A tyrosine on a β-strand, with an arginine and a glutamate on strands nearby, marks the site where an antibody Fv is modelled against a DUF3221 domain-containing protein from Longimicrobium sp. All structures and outcomes here come from computation, with nothing measured by experiment.

The target sequence: MNRMWILLAAALAAGCGMPSAATLPDEAPSIEGTIQQSSAILAGRRILVEATTPVAGREPAAYITVLPGADVLAGSGETVVRASADELVAGARVRVWFTGPVAESLPVQATAGPVLILR

The starting antibody: VH: EVQLVESGGGLVQPGGSLRLSCVASGFTPGYHEDNWVRQAPGKGLEWLSYISESGIVTYYADSVKGRFTISRDNAKNSMYLQMNSLRAEDTAVYYCVRSRNNFLSGVFAIYFESWGQGTLVTVSS VL: DIVMTQSPLSLPVTPGEPASISCRSSQSLLFLGGNFLDWYLQKPGQSPQLLIYLASNRFSGVPDRFSGSGSGTDFTLKISRVEAEDVGVYYCMQGVKGYTFGQGTRLEIK

Computed backbone of the complex, before any changes:
């Protein structure tokens, strides 16, 4: 019964304009919390996220730039779908994975990789 | 325009405690974050602590971590600094400071926009 | 820890003349396209006030005779024509890793 888990190769044709499957990184998010502030900017959106519960070794808050190409997803963590960055508003609960360098200001400043809106 | 007024300074012996208060009045548009900064007599400025608008997120300078606790009560437009295990080197004027973020293209500009007039803490035998 | 070093520490100036204050950091303050360096003025008997943020942006209400420049580790505050009201102590502050002020530069009218 080892042949029933053939992954669909259709995603390899994504260079032909097929949307990518919605997936999240395997590693823990860089921050999980509530958006306290959100503003549209010329090229994307900026949000302030505060962690819901302080966790040693995680950032307690972050100023995050969400570029237009960032993967914005929504779901309960088991199933996710694509969502609009316009849903990244104050009060939304999110998990964010940072990409690129992080400024160590108070709070930190980072750029979003994937963003998950918790519904 | 916001106005910040500190109170609670005074003379205390080493090892003692004080609680500083900062009351905000006037209008602060948008999200705001509050800080404590001190200045020893004849010396420069030292940032001590930060608290988010929600009160959930705090940061401390190493010089005061474990001895000082920042808190806020938004219903009273107030912020507090509980200072324990005071030392002679804590003698300073203490300012409450409201910071503001300004979302410029490319970076968040976070700066200390509003300062109170300060309250003097003297730690001496 | 980032060390902020100002020079000079004392700056006597004749009114109407230019002034220049240097601030150097032990680490680059350039990050994500911005220089995380502010300038503050503390006039005699007053609380500090913001002059310049992100190295070169004048805060609202600050006269245009004040200008900031520099990048990375070396920054300068210039006053094109010093006025009597400019007397006080000028502090630079880094915001890239916590907050650290320079030692201050006392500007005096001679």
């Amino acid at each position: 019964m080892n042949r029933m888990w053939i992954l669909l190769a259709a995603a390899l044709a994504a260079g032909c304009g097929m949307p990518s499957a919605a997936t999240l990184p395997d590693e823990a998010p860089s921050i999980e919390g509530t958006i306290q502030q959100s503003s549209a900017i010329l090229a994307g959106r900026r949000i302030l996220v505060e962690a819901t519960t302080p966790v040693a070794g995680r950032e307690p808050a972050a100023y995050i730039t969400v570029l237009p190409g960032a993967d914005v997803l929504a779901g309960s963590g088991e199933t996710v779908v694509r969502a609009s960055a316009d849903e990244l508003v104050a009060g939304a609960r999110v998990r964010v994975w940072f990409t690129g360098p992080v400024a160590e200001s108070l709070p930190v400043q980072a750029t979003a990789g994937p963003v998950l809106i918790l519904r | 325009e916001v106005q910040l007024v500190e109170s609670g300074g005074g003379l205390v012996q080493p090892g003692g405690s004080l609680r500083l208060s900062c009351v905000a009045s006037g209008f602060t548009p948008g999200y705001h974050e509050d800080n404590w900064v001190r200045q020893a007599p004849g010396k420069g400025l030292e940032w001590l602590s930060y608290i988010s608008e929600s009160g959930i997120v705090t940061y401390y300078a190493d010089s005061v971590k474990g001895r000082f606790t920042i808190s806020r009560d938004n219903a009273k437009n107030s912020m507090y600094l509980q200072m324990n295990s005071l030392r002679a080197e804590d003698t300073a004027v203490y300012y409450c400071v409201r910071s503001r973020n300004n979302f410029l293209s490319g970076v968040f500009a976070i700066y200390f926009e509003s300062w109170g007039q300060g309250t003097l803490v003297t730690v001496s035998s | 820890d980032i060390v902020m070093t100002q020079s000079p520490l004392s700056l006597p100036v004749t009114p109407g003349e230019p002034a220049s204050i240097s601030c150097r950091s032990s680490q680059s303050l350039l990050f994500l396209g911005g220089n995380f360096l502010d300038w503050y003025l503390q006039k005699p008997g007053q609380s500090p006030q913001l002059l310049i943020y992100l190295a070169s942006n004048r805060f609202s209400g600050v006269p245009d005779r004040f200008s900031g420049s520099g990048s990375g580790t070396d920054f300068t505050l210039k006053i094109s024509r010093v006025e009597a009201e400019d007397v006080g102590v000028y502090y630079c502050m880094q915001g890239v890793k916590g907050y650290t002020f320079g030692q201050g530069t006392r500007l005096e009218i001679k």

Antibody residues carry H: for the heavy chain or L: for the light chain, and target residues have no prefix. Numbering is sequential along each chain. Each design is built on and compared with the parent sequence, meaning the best so far.

What do H:Ser54Pro and H:Ile56Asp do in CDR-H2, where the serine hydrogen-bonds to Glu50 and the isoleucine grazes Glu50 and Ala51? Predicted binding is reduced. Proline rests against Glu50 without the hydrogen bond, and aspartate brings a second negative charge close to it. Either could be the cost.

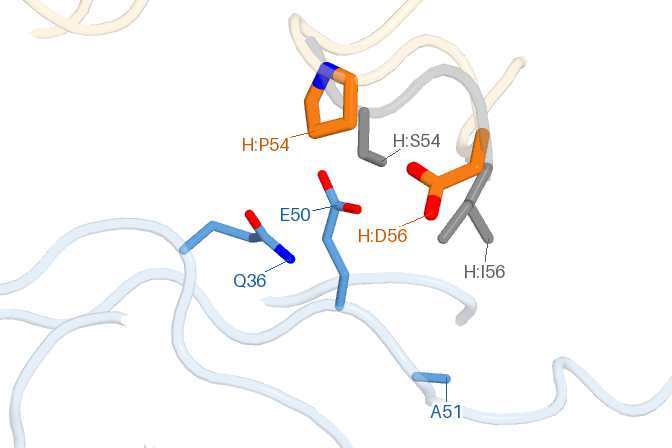
H:Ser54Pro and H:Ile56Asp near Gln36, Glu50 and Ala51, with old side chains gray, new ones orange and target residues blue. Only one of the repeated predictions is pictured each time, with dashes for its possible hydrogen bonds; some don't hold up in repeat predictions, and the text doesn't count them.

How does H:Phe108Tyr fare with L:Phe31Val, given that the first phenylalanine, in CDR-H3, contacts Arg46, Tyr63 and Gln109, and the second, in CDR-L1, covers Pro101, Val102 and Ala103? The pair reduces predicted binding. Tyrosine keeps the old contacts, but valine reaches only Ala103, so lost coverage of that loop is the likelier cause.

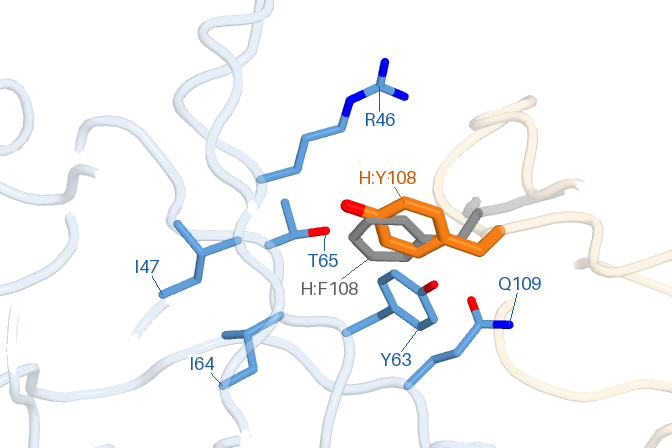
H:Phe108Tyr among Arg46, Tyr63 and Gln109.

What about H:Tyr59Met, replacing a CDR-H2 ring against Pro60, Leu106 and Pro107, together with H:Val107Trp, where the CDR-H3 backbone bonds to Arg46? Predicted binding is sharply reduced. The antibody can no longer be placed reliably, leaving no contacts to explain why.

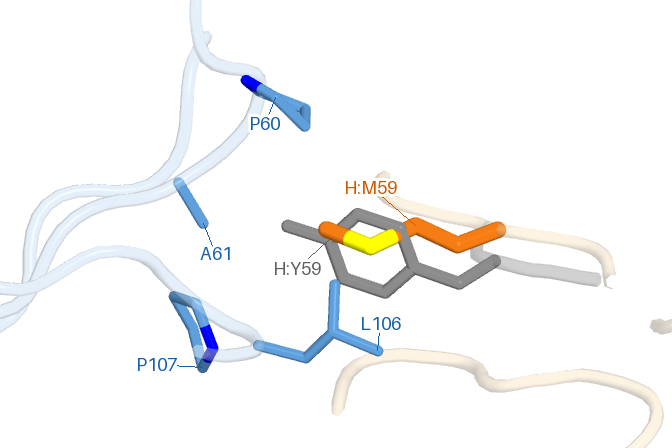
H:Tyr59Met beside Pro60, Leu106 and Pro107.

What happens with H:Ser54Thr at the Glu50 hydrogen bond, plus L:Gly95Asn where CDR-L3 brushes Ser105? Predicted binding is improved, and this design becomes the parent sequence. Threonine keeps the bond and adds packing against Glu50, while asparagine still only brushes Ser105. The extra methyl group plausibly helps, though neither substitution is tested alone.

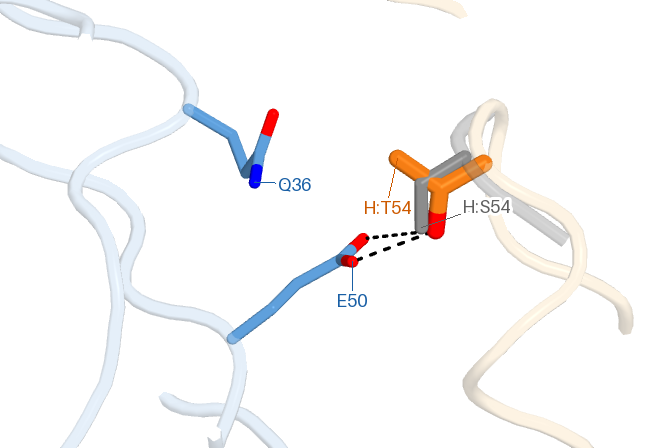
H:Ser54Thr next to Gln36 and Glu50.

How do H:Thr54Arg, at that same Glu50 contact, and H:Asn102Trp, at the fringe of Arg46, affect the design? They greatly reduce predicted binding. Arginine hardly meets Gln36 or Glu50, and tryptophan stays peripheral. A short hydroxyl side chain seems to suit Glu50 better here than a long, oppositely charged one.

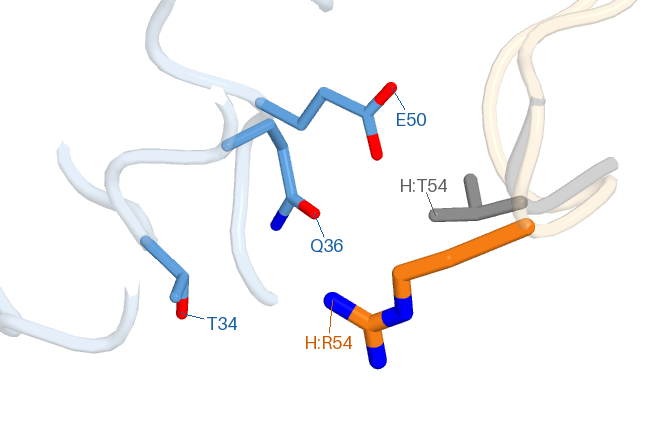
H:Thr54Arg with Thr34, Gln36 and Glu50.

What follows from L:Leu30Tyr, at a position without stable target contact, and L:Phe31Val, whose ring now spans Pro101 to Ala103 and Gln109? The result is reduced predicted binding. Tyrosine finds no lasting partner and valine again touches only Ala103, suggesting that this loop needs a broad side chain.

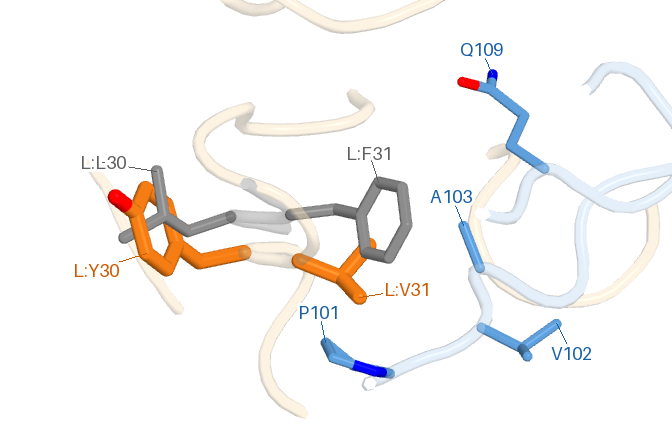
L:Phe31Val and L:Leu30Tyr with Pro101, Val102, Ala103 and Gln109.

What if L:Phe31Tyr alters that ring, while H:Phe108Trp replaces the one against Arg46, Tyr63, Ile64 and Gln109? Predicted binding improves, and both substitutions enter the parent sequence. Tryptophan extends to Ile47 and Leu48 and hydrogen-bonds to the Ile64 backbone. Tyrosine retains the packing and adds bonds to the backbone of Pro101 and Gln109. Both may help by joining an aromatic surface to a polar group that phenylalanine lacks.

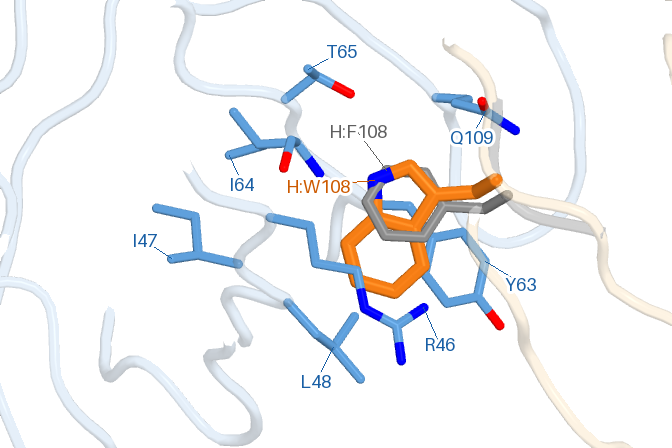
H:Phe108Trp among Arg46, Ile47, Leu48, Tyr63, Ile64 and Gln109.

Where do H:Ile56Leu, on the edge of Glu50 and Ala51, and L:Leu32Phe, against Pro101, take the design? Predicted binding is reduced. Leucine only skims Glu50, while phenylalanine gains Gln109 and Ala110. These local contacts do not explain the decline, although others shift, including a lost bond from H:Asn101 to Arg46.

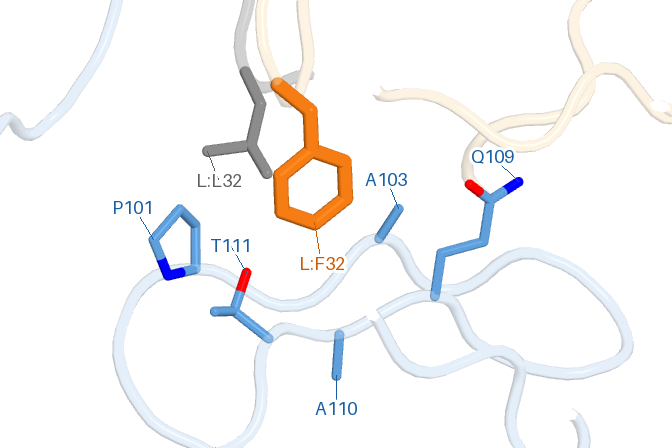
L:Leu32Phe near Pro101, Gln109 and Ala110.

What comes of H:Glu33Leu, where CDR-H1 hydrogen-bonds to Tyr63, and H:Phe103Trp, where CDR-H3 lies against Ile41, Arg46 and Thr65? A large reduction in predicted binding follows. Tryptophan keeps the same partners, but leucine loses Tyr63, and nearby H:Tyr31 loses Gln36, Leu48 and Glu50. Removing the carboxylate that accepts Tyr63's hydrogen bond is the likelier problem.

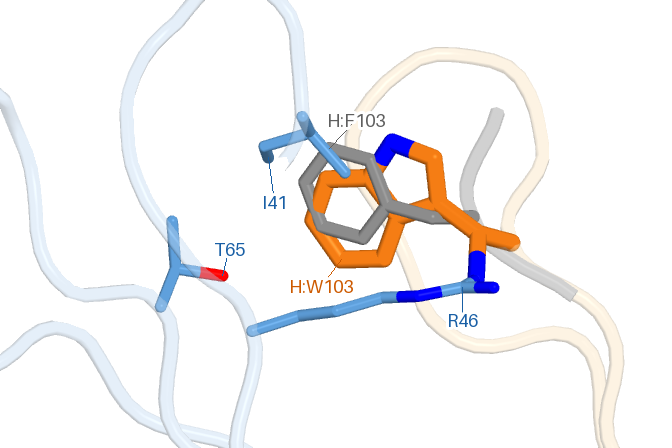
H:Phe103Trp beside Ile41, Arg46 and Thr65.

How does H:Trp108His, in the patch around Ile47 and Ile64, combine with L:Val96His, whose backbone pairs with those of Glu104 and Ser105? Predicted binding is strongly reduced. The backbone pairing survives, but H:His108 loses Ile47, Leu48 and Ile64, probably because its smaller, more polar ring cannot span the patch.

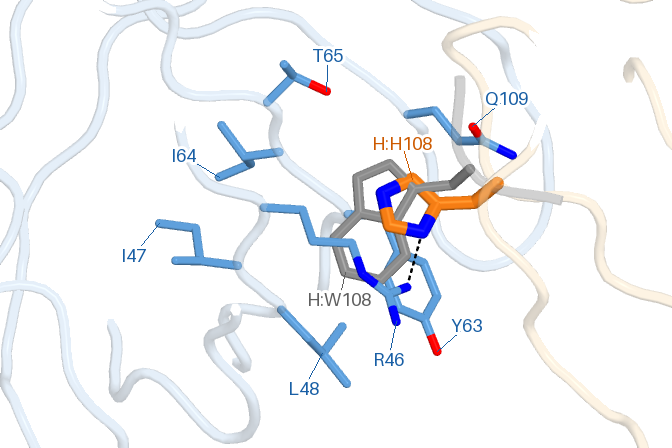
H:Trp108His with Arg46, Ile47, Leu48, Tyr63 and Ile64.

What is the effect of H:Tyr50Phe and H:Val57Leu in CDR-H2, where tyrosine meets Pro107 and valine sits by Glu50, Pro60 and Ala61? Together they reduce predicted binding markedly. Phenylalanine only grazes Leu106 and Pro107, leucine retains just Pro60, and H:Tyr59 loses both prolines. This surface appears to need a precise fit that even conservative substitutions can upset.

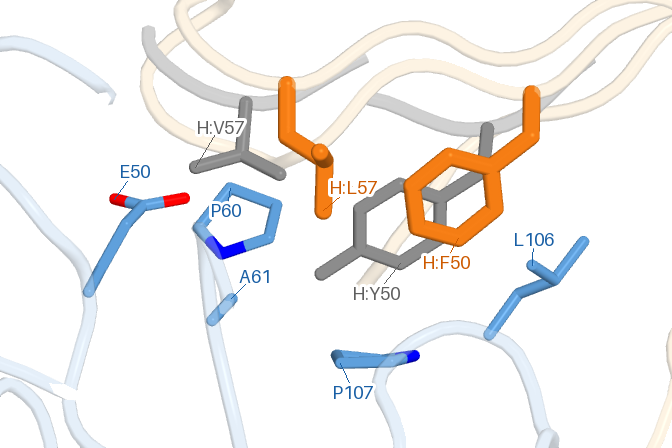
H:Val57Leu and H:Tyr50Phe near Glu50, Pro60, Ala61 and Pro107.

What do H:Phe103Arg, against Ile41, Arg46 and Thr65, and L:Phe36His, in faint contact with Gln109, bring? Predicted binding is reduced. Histidine remains marginal, while arginine trades the ring's packing for contact with Ser39 and a backbone bond to Arg46. Lost nonpolar contact and a positive charge near Arg46 may both count against it.

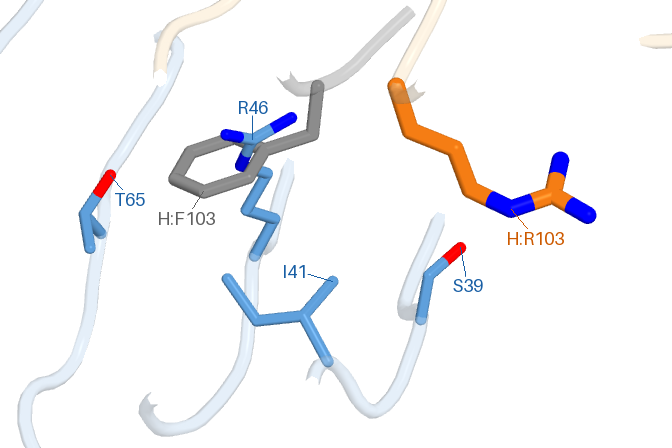
H:Phe103Arg among Ser39, Ile41, Arg46 and Thr65.

How about H:Trp108Tyr in the Ile47 and Leu48 patch, with L:Tyr99Gln, where a CDR-L3 ring leans on Leu106 and bonds to its backbone? This design shows reduced predicted binding. H:Tyr108 bonds to the Ile47 and Ile64 backbones but no longer packs against Ile47 or Leu48, and glutamine scarcely reaches Leu106. The added bond apparently cannot offset the losses at the two positions.

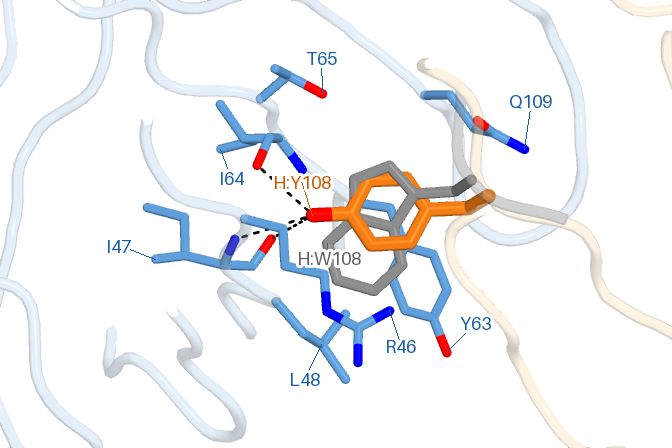
H:Trp108Tyr beside Ile47, Leu48, Tyr63 and Ile64.

What results from H:Glu53Gln, at a CDR-H2 position with no stable partner, and L:Val96Ile, at the backbone pairing with Glu104 and Ser105? Predicted binding is improved, so both join the parent sequence. Isoleucine preserves the pairing. Glutamine packs against Gln36, hydrogen-bonds to its backbone and to Gln37, and bonds to Glu50 through its own backbone, although H:Tyr31 gives up contacts. Removing a negative charge near Glu50 may let the loop settle closer, but isoleucine could also contribute.

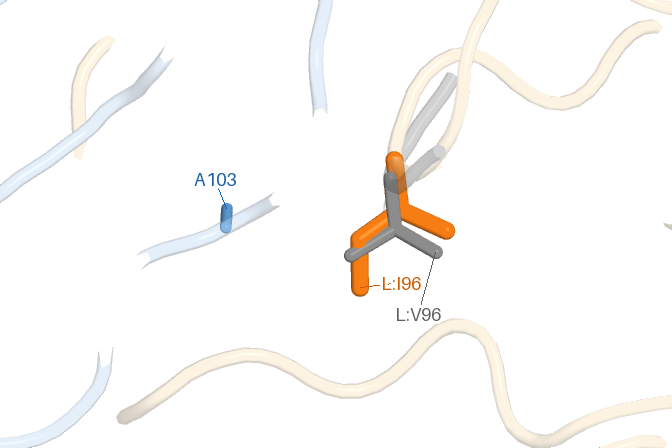
L:Val96Ile next to Ala103.

What happens when H:Tyr59Trp, against Pro60, Leu106 and Pro107, accompanies H:Trp108Leu in the strand patch? Predicted binding is greatly reduced. H:Trp59 keeps the same partners, whereas leucine packs against only Arg46 and Tyr63 and loses the Ile64 bond. That points toward the loss of H:Trp108, without isolating it.

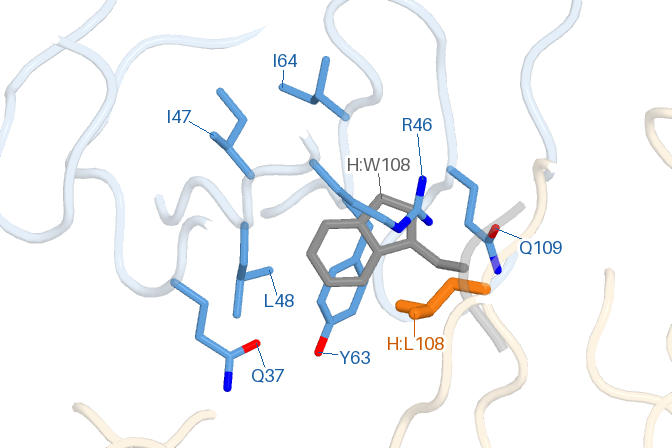
H:Trp108Leu among Arg46, Ile47, Leu48, Tyr63 and Ile64.

The best design overall carries H:Glu53Gln, H:Ser54Thr, H:Phe108Trp, L:Phe31Tyr, L:Gly95Asn and L:Val96Ile. Its predicted binding is greatly improved over the start, and its interface is modelled with confidence.

Its sequence: VH: EVQLVESGGGLVQPGGSLRLSCVASGFTPGYHEDNWVRQAPGKGLEWLSYISQTGIVTYYADSVKGRFTISRDNAKNSMYLQMNSLRAEDTAVYYCVRSRNNFLSGVWAIYFESWGQGTLVTVSS VL: DIVMTQSPLSLPVTPGEPASISCRSSQSLLYLGGNFLDWYLQKPGQSPQLLIYLASNRFSGVPDRFSGSGSGTDFTLKISRVEAEDVGVYYCMQNIKGYTFGQGTRLEIK

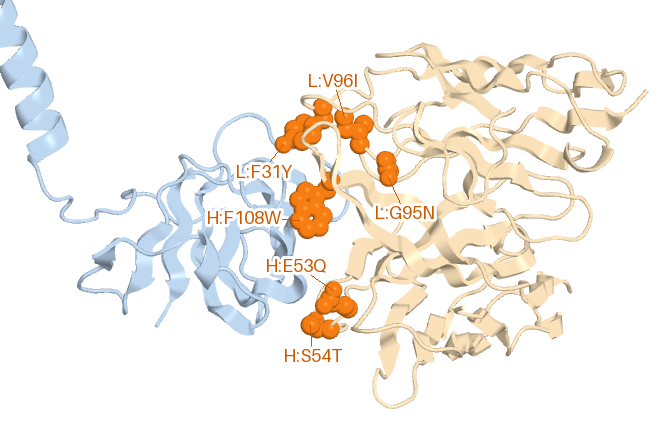
The final complex, with the target pale blue, the antibody pale orange and side chains that differ from the start as orange spheres.

For this target, the predictions favor aromatic rings that also hydrogen-bond to its backbone: H:Trp108 across the strands around Tyr63, L:Tyr31 along the Pro101 loop and L:Tyr99 at Leu106. They favor neutral polar residues near Glu50, namely H:Gln53 and H:Thr54, and an acceptor for Tyr63 in H:Glu33. H:Phe103 supplies packing by Arg46, while H:Tyr50, H:Val57 and H:Tyr59 fit the surface around Pro60 and Pro107.

Because the substitutions come in pairs, each preference is an inference. With that caution, the predictions argue against shrinking the contact rings, placing charged side chains beside Glu50 or a positive one beside Arg46, and reshaping the residues that face Pro60 and Pro107.